Designing a minibinder for methyltransferase-like 26

The target is methyltransferase-like 26 from Xenopus tropicalis.

Target sequence: MLVAAAADRNKGPILEVLQQYVDPAAPKVRALEVASGTGQHCAHFAQALPNLHLVPSELDPHSRQSISAYISHWSLSNVEQPRTLDSSKSWETWGFSPNSLHLIICINMIHITEPSCTQGLFKGAGHLLMPGGVLFTYGPYSVNGILTPQSNVDFNISLKRRNPAWGIWDTSDLQNLATTCGMSLERMVDMPANNKCLIFRKK

Starting binder sequence: MKFKNLKEAAEKFGELLDEAKESGNFTELLDAGFDIMEKYGEKEPMREVRLGFNALLKYWSDDPEKLQEDFEEVYDALAEVVR

Predicted starting complex, target first:
């Protein structure tokens, strides 16, 4: 089991927001997590939300191995084994039927990936979510072209210097992308460490 | 930034970590981490260092105290490789 201290620090605050989109009266809420990382978040969410049926995913085989170890360690009956998923690939290859998911979760992928991965995430969400379903993202974002604080500005400069395709996205650009995919930015929630949860709703 | 070998890279990273802890500015340390991962990160002994650094990038925190803790974790892994 891999452990990232930062994932443990934000799993509680993220859950506080995420649980608002998992109806406790629903017998089963089906969710896909894209870029599940170590598996700390999916394990935490599955333990807290028994009616959440969660499919984690990762490109990295070591990360998938860690996710499987969390499932085994906690005997998580509401988590499937992790899938290999590249969000830049066509959503038809992800293994889900259109209009079949209540929720798609993506934590801390968007700023450290190629734009095709983010574009693919939104396109996949537009097809795979049922009407009224939610794409839930978390990470650092700029708002109306303004990135705060200075440490995020410096971080973004370093990211772009290393890979010019990486970087912190603006919420207006994500809202525009969501619109082309049949979704709208419904809510923006300020989080600790100047991060945000963004809630995109499929019409 | 260029390094003669991994031991020199680890020593420089430790120096930059000390500077960042005092100033609260982690930019030069982050850039050094990128350089180390580019040159050495795919070598087998560096697996835990690479995973720790990737986690730091993924879960970036602008809280200097938490960022310090994250970089210290990466440094500890790196120091173990070169010990």

All structures and outcomes here are computed rather than measured, so real binding may differ.

1. Binder K58 hydrogen-bonds to the target backbone at A35 and I107 and rests against N108 and I112. How would K58R change engagement with the target? Result: Predicted engagement strengthens greatly, and this candidate becomes the baseline. Arginine keeps both hydrogen bonds, adds others to target N108 and H111, and forms a salt bridge with target E58. Its broad, charged tip probably reaches more partners at once than lysine's single amine can.

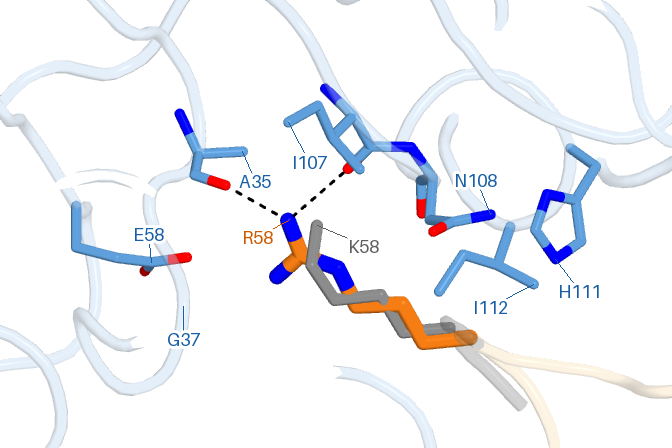
K58R near target A35, E58, I107 and N108, with the old side chain gray, the new one orange and target residues blue. The close-ups each come from a single predicted structure, whose polar contacts are dashed; the text counts only contacts that most of the models share.

2. Binder R58 now links target E58 with the backbone of A35, I107 and N108. Is R58N beneficial, detrimental or neutral? Result: Strongly detrimental in the prediction. No reliable bound arrangement emerges, so its contacts are unknown, but asparagine is plausibly too short, and lacks the charge, to replace arginine.

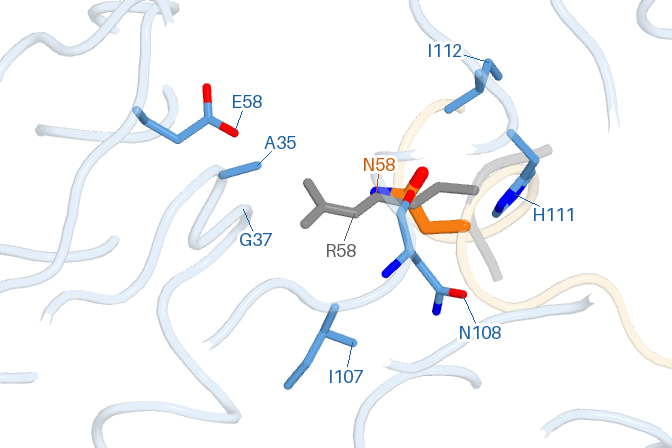
R58N near target A35, E58, I107 and N108.

3. Binder T27 only grazes target D154 and S158. Does T27L make the binder stickier? Result: No, it is predicted to be less sticky. Leucine settles against target D154, but binder L30 loses its packing against target F155 and S158, and binder D31 loses its hydrogen bond to S158. The larger side chain may displace useful neighbors.

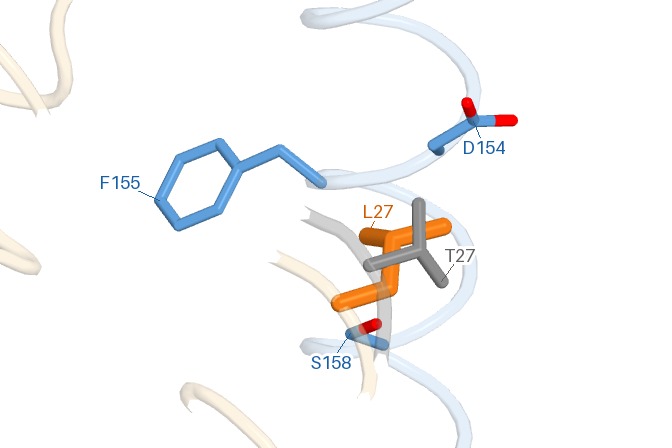
T27L beside target D154, F155 and S158.

4. Binder D31 hydrogen-bonds to target S158 and R162 and pairs with the charge of R161. Does D31N raise, lower or preserve binding? Result: It raises predicted binding slightly and joins the baseline. Asparagine keeps only the S158 bond, and binder D35 and E38 lose salt bridges to target R162. Meanwhile, binder W60 gains a hydrogen bond to target N152, which may help offset these losses.

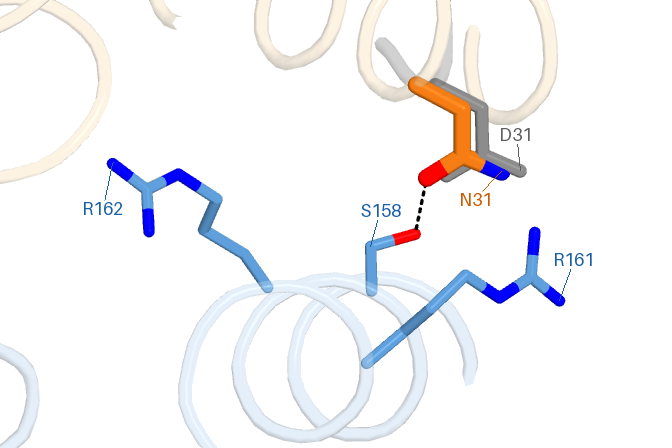
D31N beside target S158, R161 and R162.

5. In a binder loop, D62 touches target P149, N152 and A193 and hydrogen-bonds to N194. Would D62P be a step backward? Result: In the prediction it is more like standing still, so the baseline keeps D62. Proline retains most of the packing and replaces the N194 contact with a backbone hydrogen bond to target S151, apparently an even trade.

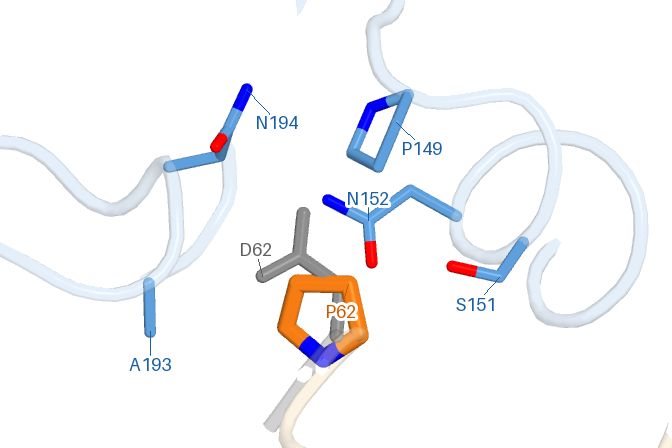
D62P among target P149, S151, N152, A193 and N194.

6. Binder Y59 lies against target A4, A6, A7, H41 and N108. How would Y59N change engagement? Result: Modelled engagement weakens slightly. Asparagine hydrogen-bonds to target N10 and N108 but leaves A4 and H41, while binder L57 and R58 each lose some contact. The new polar bonds may not quite repay the disturbance nearby.

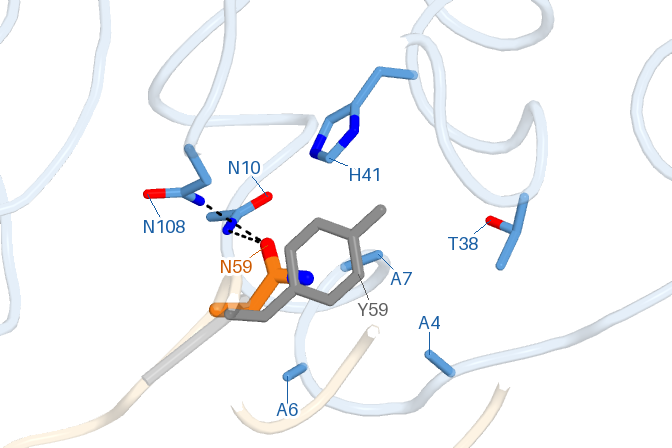
Y59N near target A6, A7, N10, H41 and N108.

7. Binder loop residue W60 packs against target F155 and hydrogen-bonds to N152. Which label fits W60M: beneficial, detrimental or neutral? Result: Detrimental, by a large computed margin. Methionine still meets F155 but loses the hydrogen bond, and binder R58 and D62 also shed contacts. Tryptophan's rigid ring and NH donor probably help seat this whole stretch.

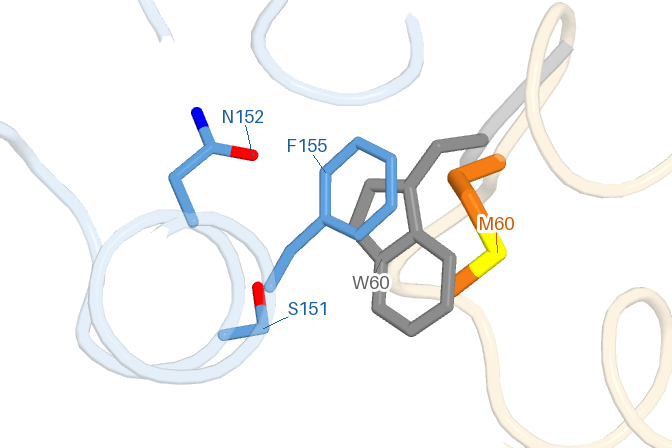
W60M beside target S151, N152 and F155.

8. Binder R58 pairs with target E58 and bonds to the backbone of A35, I107 and N108. Does R58K make the current baseline stickier? Result: No, it is expected to be far less sticky. Lysine's side chain bonds to A35 and I107 but misses E58 and the N108 backbone. Positive charge alone seems insufficient without arginine's reach and shape.

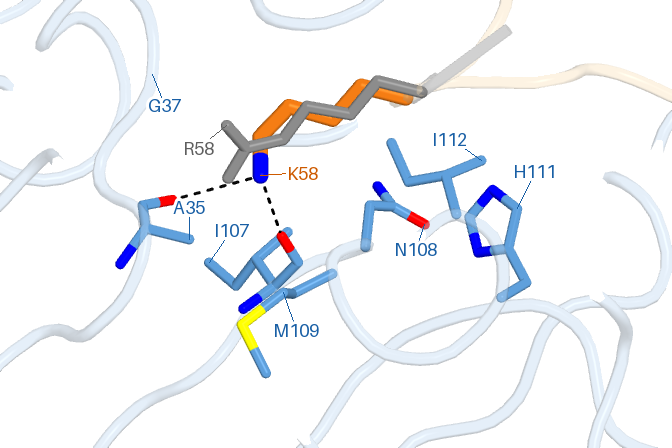
R58K near target A35, I107, N108 and H111.

9. Binder D62 sits against target P149, N152, A193 and N194. Consider D62Y: does it raise, lower or preserve binding? Result: It lowers predicted binding sharply. Tyrosine touches only target S151, and binder R58 loses hydrogen bonds to target N108 and H111. The ring is probably too bulky here and shifts the adjoining helix.

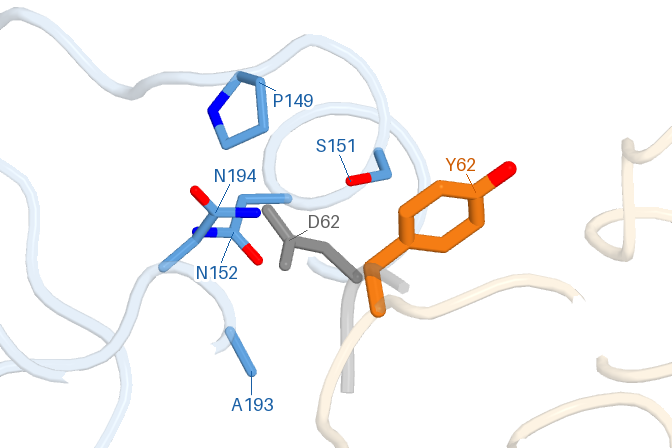
D62Y among target P149, S151, N152, A193 and N194.

10. Binder D62 contacts the target around P149 and N194, while binder E73, in the fourth helix, just brushes target A5. Would D62P+E73Q be a step backward? Result: No, it is a predicted step forward, and both substitutions enter the baseline. Proline's backbone again bonds to target S151, and Q73 remains peripheral. Binder E69 gains a salt bridge to target R9, and binder R47 packs against target H62. Since D62P alone is neutral, E73Q appears to matter, either independently or together with proline, though its own contacts do not explain why.

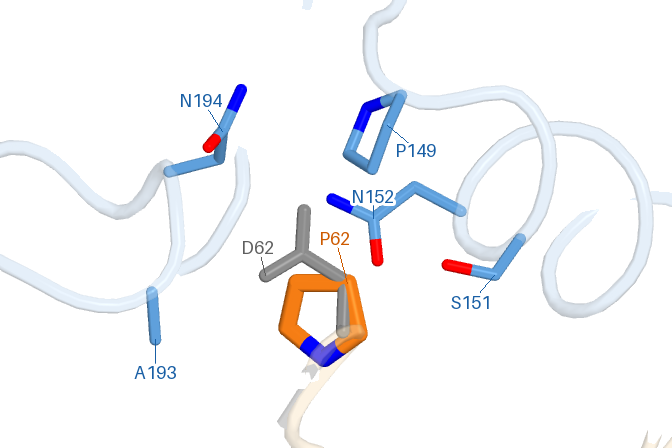
D62P with target P149, S151, N152, A193 and N194.

11. In this baseline, binder R58 still holds target E58 and the backbone of A35, I107 and N108. How would R58N change engagement here? Result: Predicted engagement weakens greatly. Asparagine keeps hydrogen bonds to target N108 and H111 but loses A35, I107 and the E58 salt bridge, as one might expect of a short, neutral side chain.

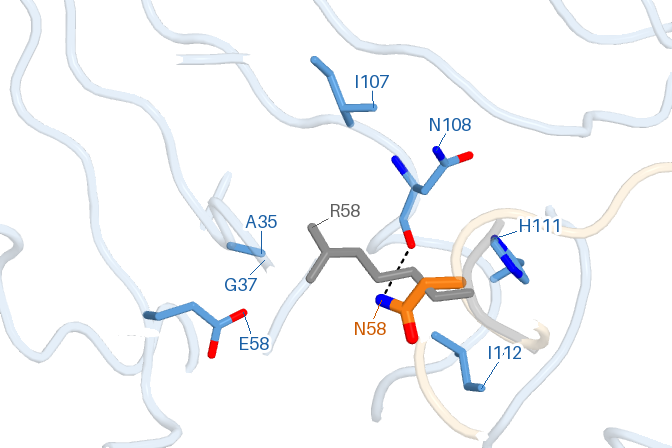
R58N with target A35, E58, I107, N108 and H111.

12. The ring of binder Y59 covers target A4, A6, A7, H41 and N108. Is Y59A beneficial, detrimental or neutral? Result: About neutral in the prediction, and Y59 stays. Alanine hardly reaches target A6 and N108, suggesting that the ring's packing is dispensable. New contacts elsewhere, including binder F34 against target W166, may compensate.

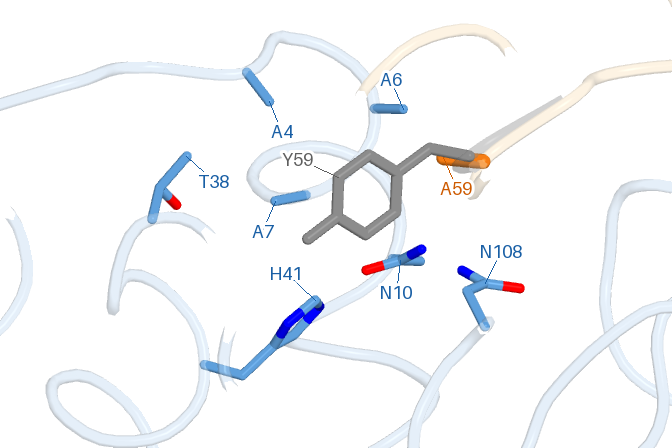
Y59A near target A4, A6, A7, H41 and N108.

13. Binder Y59 faces the alanine-rich target patch of A4, A6 and A7. Does Y59D make the binder stickier? Result: No, it is modelled as less sticky. Aspartate touches target A6 and hydrogen-bonds to A7, N10 and N108. Because alanine is tolerated, the cost probably comes from partly burying a negative charge rather than from removing the ring.

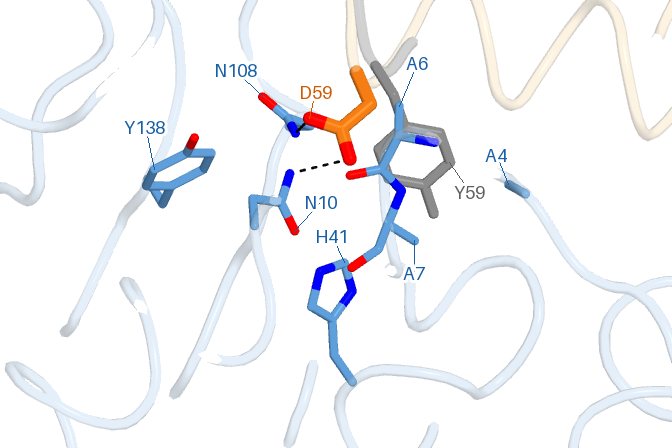
Y59D near target A6, A7, N10 and N108.

14. Binder R58 bridges to target E58, and binder Y59 rests on the target's alanine patch. Does R58K+Y59N raise, lower or preserve binding? Result: It lowers predicted binding. Lysine loses target E58 and the I107 hydrogen bond, while asparagine bonds to target N10 and N108. Each substitution is unfavorable alone on an earlier baseline, so both may contribute.

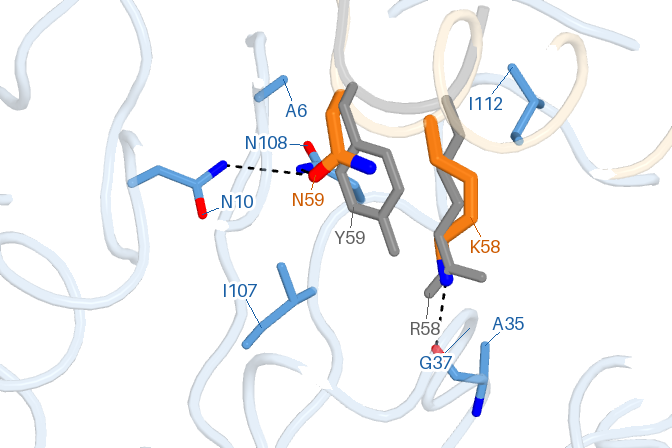
R58K+Y59N near target A6, N10, A35, I107 and N108.

15. Binder Y59 touches target H41 and N108 as well as the alanines. Would Y59H be a step backward? Result: No, predicted binding stays about level, and the baseline stands. Histidine packs against target A6, A7 and N108 and hydrogen-bonds to N10 and N108. Asparagine and aspartate bond to these same partners, so those bonds seem not to decide the outcome.

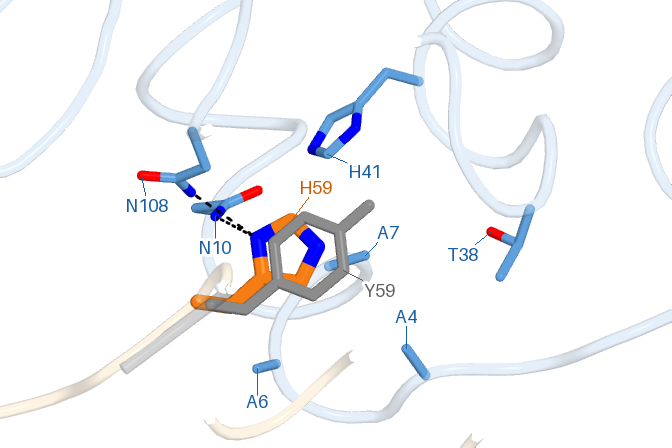
Y59H near target A6, A7, N10 and N108.

16. Binder Y59 meets target A4, A6, A7, H41 and N108 through packing alone. How would Y59F change engagement? Result: Computed engagement is essentially unchanged, and tyrosine is retained. Phenylalanine keeps all these contacts except A4, suggesting that the hydroxyl adds little.

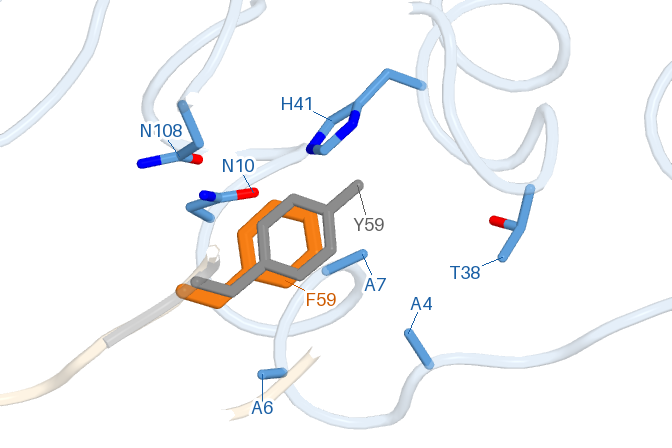
Y59F near target A4, A6, A7, H41 and N108.

17. Binder F34, in the second helix, leans on target S158 and R162. Which label fits F34W: beneficial, detrimental or neutral? Result: Detrimental in the prediction. Tryptophan hydrogen-bonds to target S158 and packs against R162 and W166, while binder R47 loses its packing against target H62. The contacts, mostly gains, do not readily explain the decline.

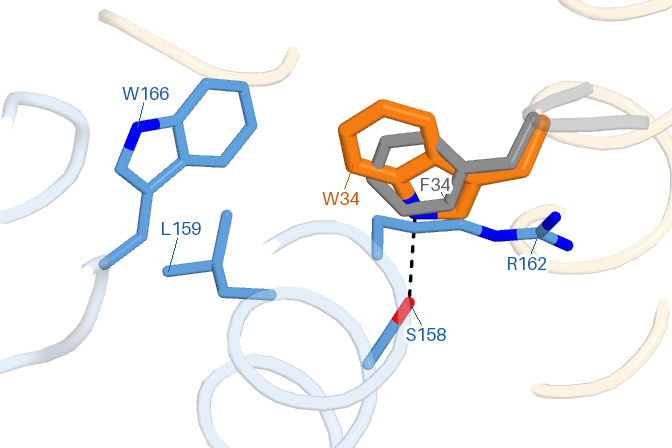
F34W beside target S158, L159, R162 and W166.

The best design is candidate 10, which carries D31N+K58R+D62P+E73Q. Its interface is modelled with confidence, and it is predicted to bind far better than the starting binder.

Final binder sequence: MKFKNLKEAAEKFGELLDEAKESGNFTELLNAGFDIMEKYGEKEPMREVRLGFNALLRYWSPDPEKLQEDFEQVYDALAEVVR

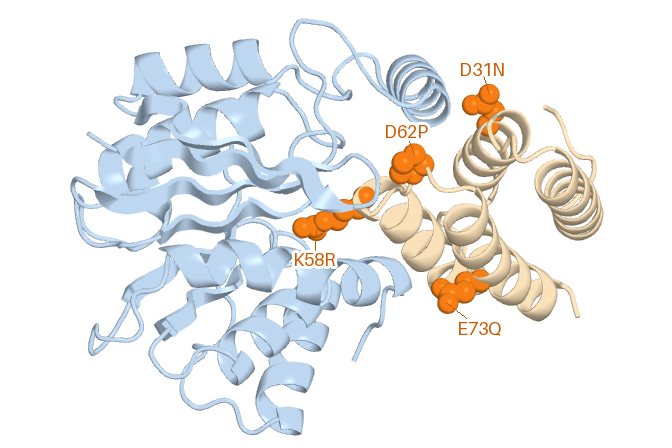
The whole final complex, with the target pale blue, the binder pale orange and side chains that differ from the start as orange spheres.

Above all, the predictions favor arginine at binder position 58, reaching target E58 and the backbone of A35, I107 and N108, and tryptophan at binder position 60, meeting target N152 and F155. On the binder's second helix, they favor keeping L30 and F34 against the target surface around S158, with a slight preference for asparagine at position 31. Binder position 62 suits a compact aspartate or proline, with proline plus Q73 faring best. Position 59 is more permissive, accepting tyrosine, phenylalanine, histidine or alanine.

The binder residues that the predictions argue against are lysine or asparagine at 58, methionine at 60, aspartate or, more mildly, asparagine at 59, and the bulkier replacements tried elsewhere: leucine at 27, tryptophan at 34 and tyrosine at 62.